Q: A lone tryptophan marks one site on a bacterial glyoxalase family protein, the target of an 89-residue minibinder.

Target sequence: MLKKLWCNMMVADVNKAIEFYADVLGFQHVMSVPMGAEEVLFQHDRNKVLVYALIKNGDIELMLQEQKSLRENIPAFADSADISSSAVLYFEVDDLETLAARLKTQCEVVRDLHDTFYGMKEFYVKDLNGYVLGFAQPAAR

Starting binder: SNEKVQKLEKMIRNLQRLVAQIKEALKENPDPDAEEMVKALEAVIAELKKALEEAKKGLVSDADFKQAQIMHEQAVIMGAPSLAQVLMQ

The predicted pose of the binder on its target:
């Protein structure tokens, strides 16, 4: 029986990823681990090189792990040249139009605002490492 | 070598410190999942202590030492959220 899902995202720079998800999507830093893993930080210290961070927005948690560290830990990634995957992080949000207007100024737009046949309004961007982020809101009810 | 011994000693002390922090937090906020993580971290400490004794004999290859470093890093990465969880209660 599955109990909980954590998405562990490979990133090039953990500090920059923390800042991106904080600035763009309002994620909060929960904890991080500097390179060398000699301590745990409960406040973001951008002056340290980080190997890992846990961030959250409400009930949504994301793990961020530096690419060399994750490749060393998971052999399936040892030879991968790309950081991003073919998966999409798909978020249901409030006030999609306001979010999309803001994200257009900060991110590469993959697919602009559009209505779908399944009743959702959608918007897609890439994050700083090339992960595709989708945002959706029920179309008018 | 002597450098491997010193680095293994530091890794062990670091994990012992993390375990002590979790145990201290558990006194204020009992948490069964964090208690299981302590047991897992203590098992990693035991494995690192075995590697330390081998290193004192000069019997730890560079590959074995690298694996100890990876294991230590992963233990901190997976154990630290347990500390955060207990402290946030």
């Amino acid at each position: 029986m599955l109990k909980k899902l954590w998405c562990n995202m490979m990133v090039a720079d953990v500090n920059k990823a923390i800042e991106f998800y904080a600035d763009v999507l309002g994620f909060q830093h929960v904890m991080s681990v500097p390179m060398g893993a000699e301590e745990v930080l409960f406040q973001h210290d951008r002056n340290k090189v980080l190997v890992y961070a846990l961030i959250k927005n409400g009930d949504i948690e994301l793990m961020l792990q530096e690419q060399k560290s994750l490749r060393e830990n998971i052999p399936a990634f040892a030879d991968s040249a790309d950081i991003s995957s073919s998966a999409v992080l798909y978020f249901e949000v409030d006030d999609l139009e306001t979010l999309a207007a803001r994200l257009k100024t900060q991110c590469e737009v993959v697919r602009d605002l559009h209505d779908t046949f399944y009743g959702m309004k959608e918007f897609y961007v890439k994050d700083l490492n090339g992960y595709v982020l989708g945002f959706a809101q029920p179309a008018a009810r | 070598s002597n450098e491997k011994v010193q680095k293994l000693e530091k890794m062990i002390r670091n994990l012992q410190r993390l375990v002590a922090q979790i145990k201290e937090a558990l006194k204020e906020n009992p948490d069964p999942d964090a208690e299981e993580m302590v047991k897992a971290l203590e098992a990693v400490i035991a494995e690192l202590k075995k590697a330390l004794e081998e290193a004192k004999k000069g019997l730890v290859s560079d590959a074995d030492f690298k694996q100890a470093q990876i294991m230590h890093e992963q233990a901190v990465i997976m154990g630290a959220p347990s500390l955060a969880q207990v402290l946030m209660q």

What are the comparisons based on?

A: Structures and outcomes alike are computed, with each mutant judged at its predicted interface against the current lead.

Q: The binder's Ile77, in its third helix, rests against target Tyr52. What does I77R do?

A: It is predicted to be severely harmful. No reliable binding arrangement emerges, probably because a charge fits poorly against this nonpolar stretch of strand.

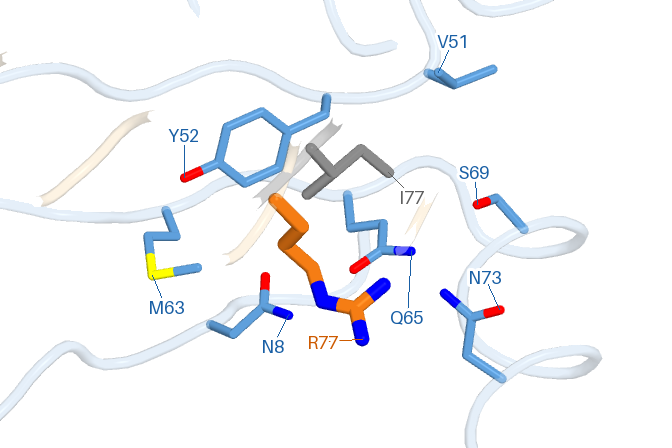
I77R near target Val51 and Tyr52, with the old side chain gray, the new one orange and target residues blue. The close-ups each come from a single predicted structure, whose polar contacts are dashed; the discussion ignores those that don't recur across predictions.

Q: Gln6, in the first helix, has no lasting target contact. What about Q6K?

A: The prediction is neutral. Lysine finds no steady partner either, so the starting design stays.

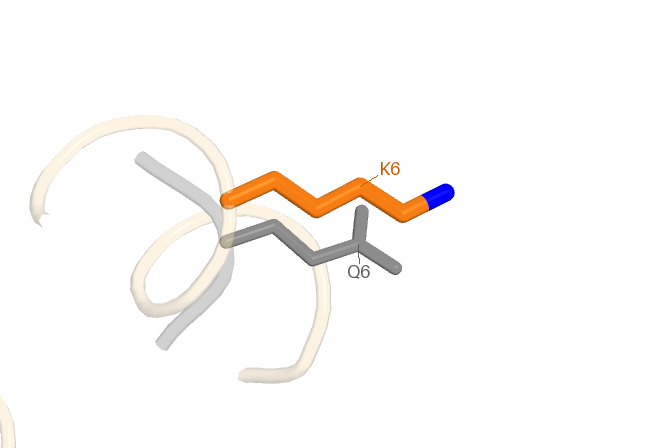
Q6K, with no target residue close enough to draw.

Q: Pro81, in the third helix, touches target Met31. How does P81R fare?

A: It scores above the start and becomes the current lead. Arginine lies against target Trp6, while binder Gln85 gains contacts with target Lys4 and Trp6, and binder Met88 with target Val30. Arginine pairs well with aromatic rings, and removing proline may also relax the helix.

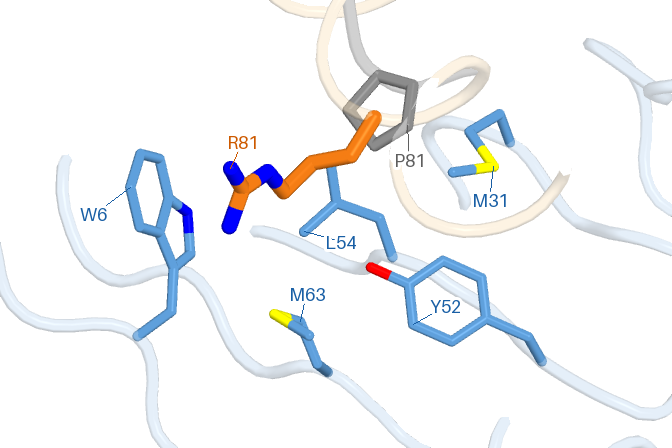
P81R near target Trp6 and Met31.

Q: Met88 now meets target Val30 and Lys56. And M88Q?

A: It is predicted to be harmless but is not kept. A hydrogen bond to target Lys56 may offset the lost nonpolar contact.

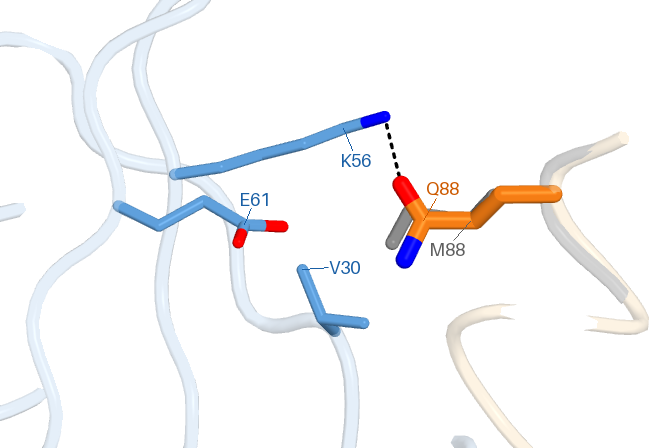
M88Q near target Val30 and Lys56.

Q: Ala80 nestles against target Met31 and Val40. What happens with A80W?

A: This mutant scores below the current lead. Tryptophan touches target Val33, Glu39 and Val40, but binder Leu83 leaves target Phe42 and binder Gln85 loses its bond to target Lys4. The bulky ring likely props the helix away.

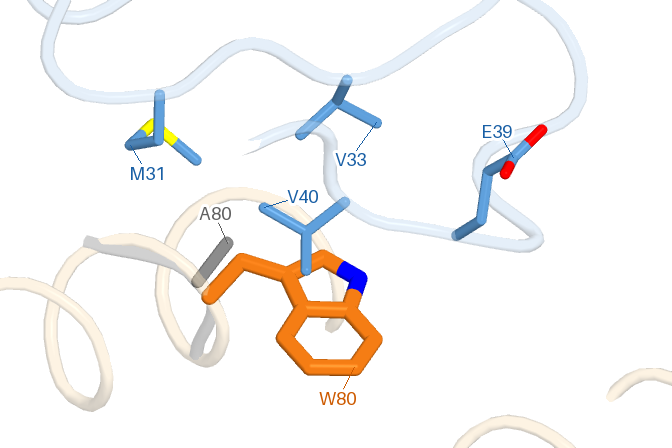
A80W among target Met31, Val33, Glu39 and Val40.

Q: One turn earlier, Val76 contacts target Val33 and Ala37. What of V76F?

A: Predicted to be strongly beneficial, it joins P81R in the current lead. Phenylalanine keeps those partners and extends along the target loop to Glu38, Glu39 and Val40, apparently filling space that valine leaves empty.

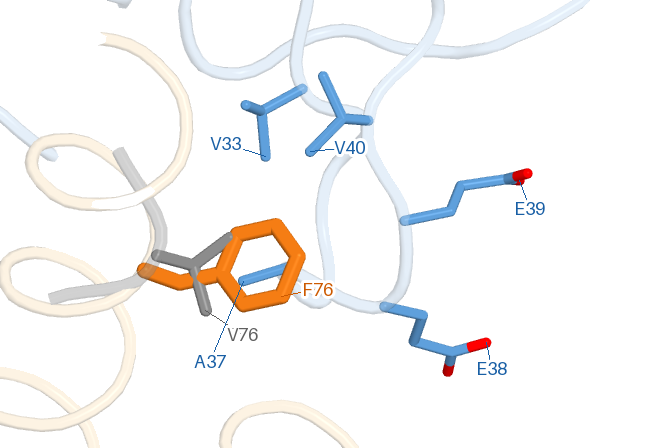
V76F beside target Val33 and the loop from Ala37 to Val40.

Q: Ala80 still touches target Val40, and Leu87 leans on target Phe42. How does A80H+L87E compare?

A: It scores far below the current lead. Histidine stays by target Val40, but glutamate has no steady partner, and binder Asn14 and Phe76 lose loop contacts. Crowding, loss of a nonpolar contact, or both could be responsible.

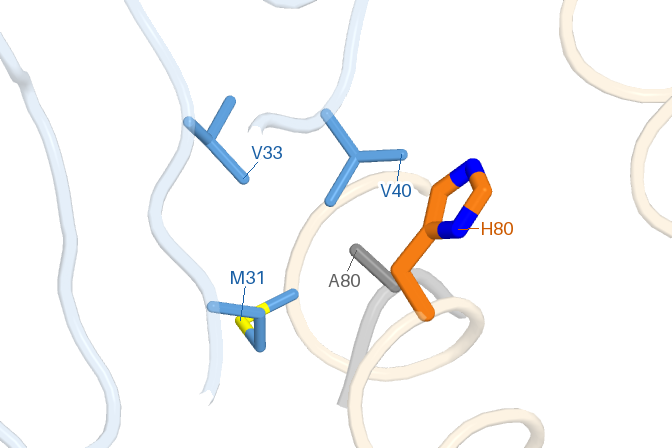
A80H near target Met31, Val33 and Val40.

Q: Glu53, in the second helix, makes no steady target contact. Does E53D matter?

A: It is predicted to be neutral. The shorter acid also stays clear of the target, and the current lead stands.

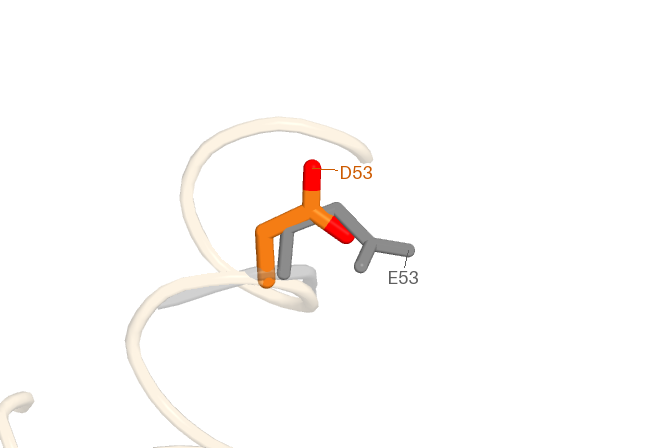
E53D, with no target residue in drawing range.

Q: Arg17 hydrogen-bonds to the backbone of target Glu38, and binder Glu73 to target Ser69. What about R17K+E73V?

A: The pair scores level with the current lead and is dropped. Lysine preserves the backbone bond, while valine only grazes target Ala37, Val51 and Ser69. A new bond from binder His72 to the backbone of target Ala37 may compensate.

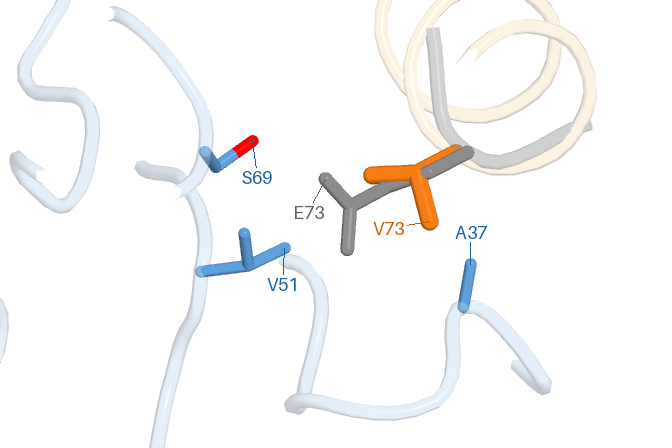
E73V near target Ala37, Val51 and Ser69.

Q: Asn14, in the first helix, bonds to the backbone of target Ala37 and touches target Glu38. What does N14R do?

A: The prediction is strongly deleterious. Arginine bonds to the target backbone at Pro34, Gly36 and Glu38, while binder Lys10 loses its salt bridge to target Glu38 and binder Gln74 its bond to target Gln65. The long side chain may shift the fit, though the contacts hardly explain so large a drop.

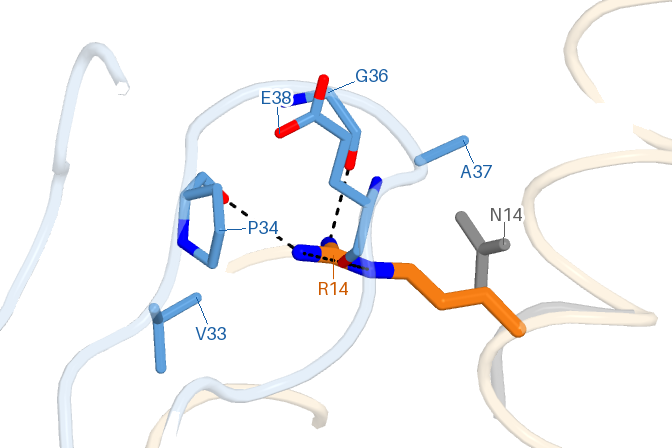
N14R beside target Pro34, Gly36, Ala37 and Glu38.

Q: Ile70, in the third helix, sits against target Glu72. And I70F?

A: It is predicted to be harmful. The ring adds contact with target Asn73, but binder Lys66 loses its salt bridge to target Glu72, and binder Glu73 approaches that same acid. The extra bulk seems to upset the charge pairing along this target helix.

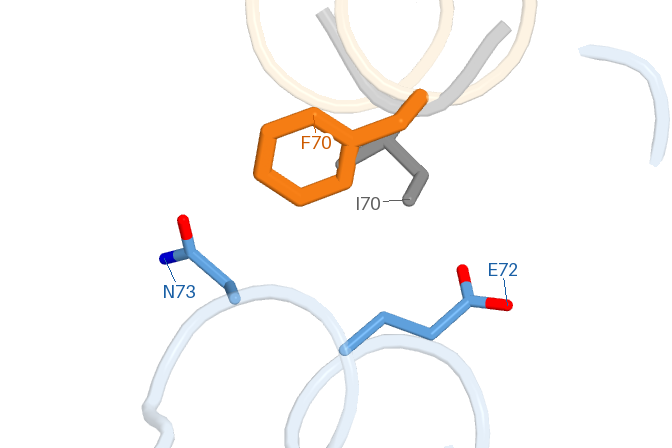
I70F against target Glu72 and Asn73.

Q: Back at Asn14, beside target Ala37 and Glu38, how does N14Y fare?

A: It is predicted to be harmless, and asparagine stays. Tyrosine touches target Glu38, but the backbone bond and binder Lys10's salt bridge both disappear. So neither size nor losing that bridge seems enough to explain the arginine result.

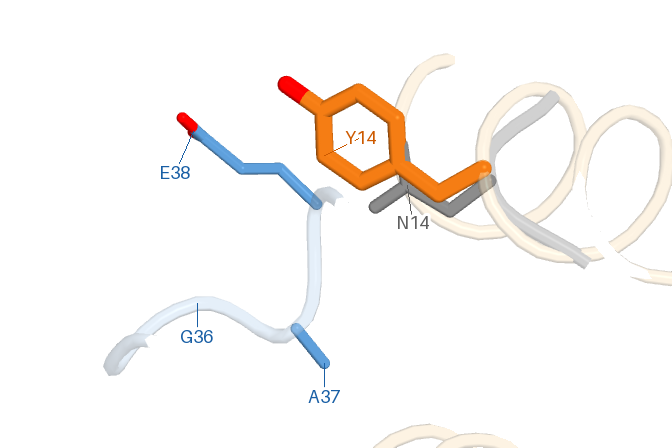
N14Y near target Gly36, Ala37 and Glu38.

Q: In the third helix, Met71 has no steady target partner and Met78 just brushes target Met63. What about M71Q+M78N?

A: Together they are predicted to be helpful, and both enter the current lead. Neither new residue holds a target contact, but binder Arg81 now bonds to target Tyr52 and touches target Met63. The benefit may be indirect and cannot be assigned to either substitution alone.

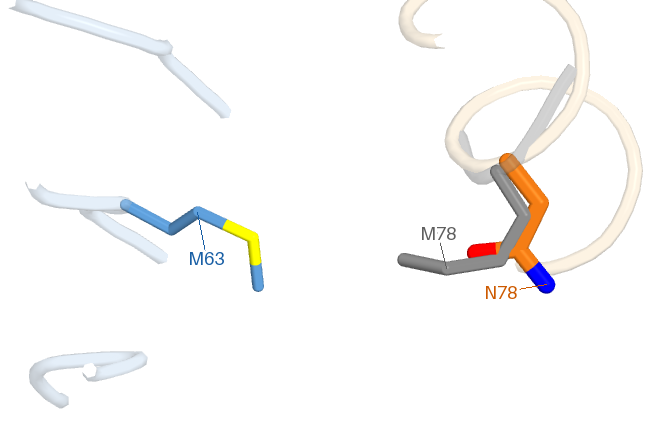
M78N near target Met63.

Q: Met88 rests on target Val30 here. What does M88Q do in this background?

A: The prediction is again neutral, so methionine remains. Glutamine only skims target Val30, Lys56 and Glu61, suggesting that this end of the helix contributes little.

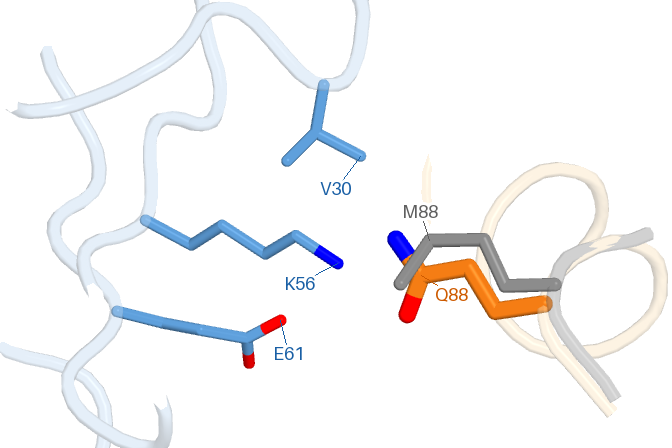
M88Q near target Val30, Lys56 and Glu61.

Q: Phe76 spans target Val33 and the loop from Ala37 to Val40. How does the reversal F76V compare?

A: It scores below the current lead. Valine reaches only target Val33 and Ala37, and binder Arg81 loses its bond to target Tyr52. The ring's wider coverage evidently still matters, so it stays.

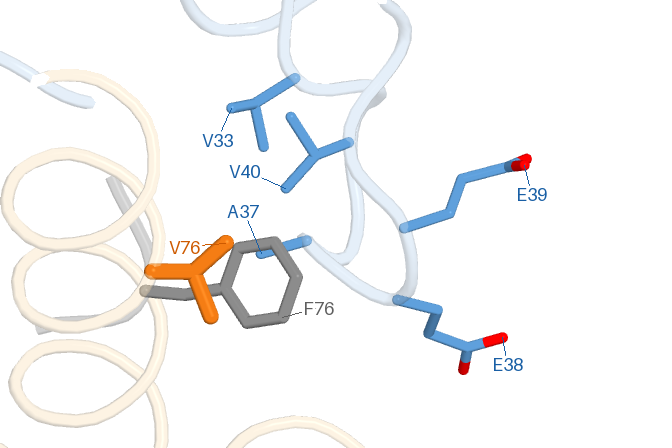
F76V beside target Val33 and the loop from Ala37 to Val40.

Q: Ile77 now contacts target Val51 and Tyr52. What happens with I77L?

A: This substitution is predicted to be harmless and is not adopted. Leucine keeps target Tyr52 and trades Val51 for Val33. Given the arginine result, nonpolar character probably matters more here than exact shape.

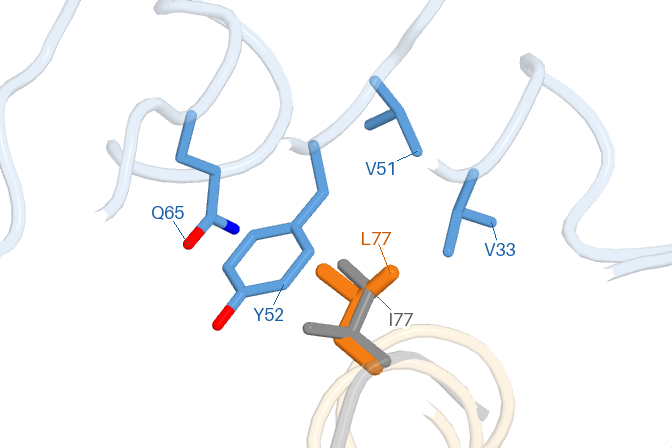
I77L among target Val33, Val51 and Tyr52.

Q: Lys10 lies against target Glu38 and forms a salt bridge with it. And K10L?

A: The mutant scores about even with the current lead, which is retained. Leucine makes only glancing contact with target Glu38, so, as with N14Y, the bridge looks dispensable.

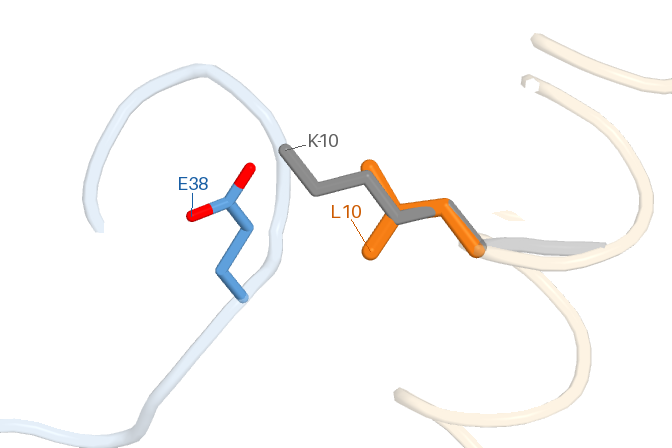
K10L near target Glu38.

Q: Which design is best overall?

A: The one carrying M71Q+V76F+M78N+P81R, which scores far above the start and has a confidently predicted interface.

Final binder: SNEKVQKLEKMIRNLQRLVAQIKEALKENPDPDAEEMVKALEAVIAELKKALEEAKKGLVSDADFKQAQIQHEQAFINGARSLAQVLMQ

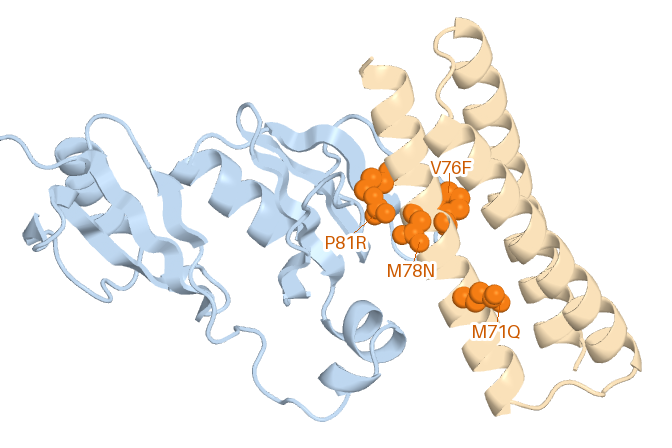
The final complex, with the target pale blue, the binder pale orange and side chains that differ from the start as orange spheres.

Q: What does this target want from a binder?

A: The predictions favor an interface carried mainly by the third helix. They favor an aromatic ring at binder position 76 along the target's Ala37 to Val40 loop, isoleucine or leucine at 77 against target Tyr52, a small residue at 80, and arginine at 81 by target Trp6 and Tyr52. Polar residues at 71 and 78 help as a pair. Leucines at 83 and 87 cover target Phe42, though neither is tested alone, while binder positions 6, 10, 53 and 88 tolerate the substitutions tried.

The predictions disfavor arginine at 14 or 77, bulky rings at 70 or 80, and histidine at 80 combined with glutamate at 87. Added bulk appears useful only where the target has room to receive it.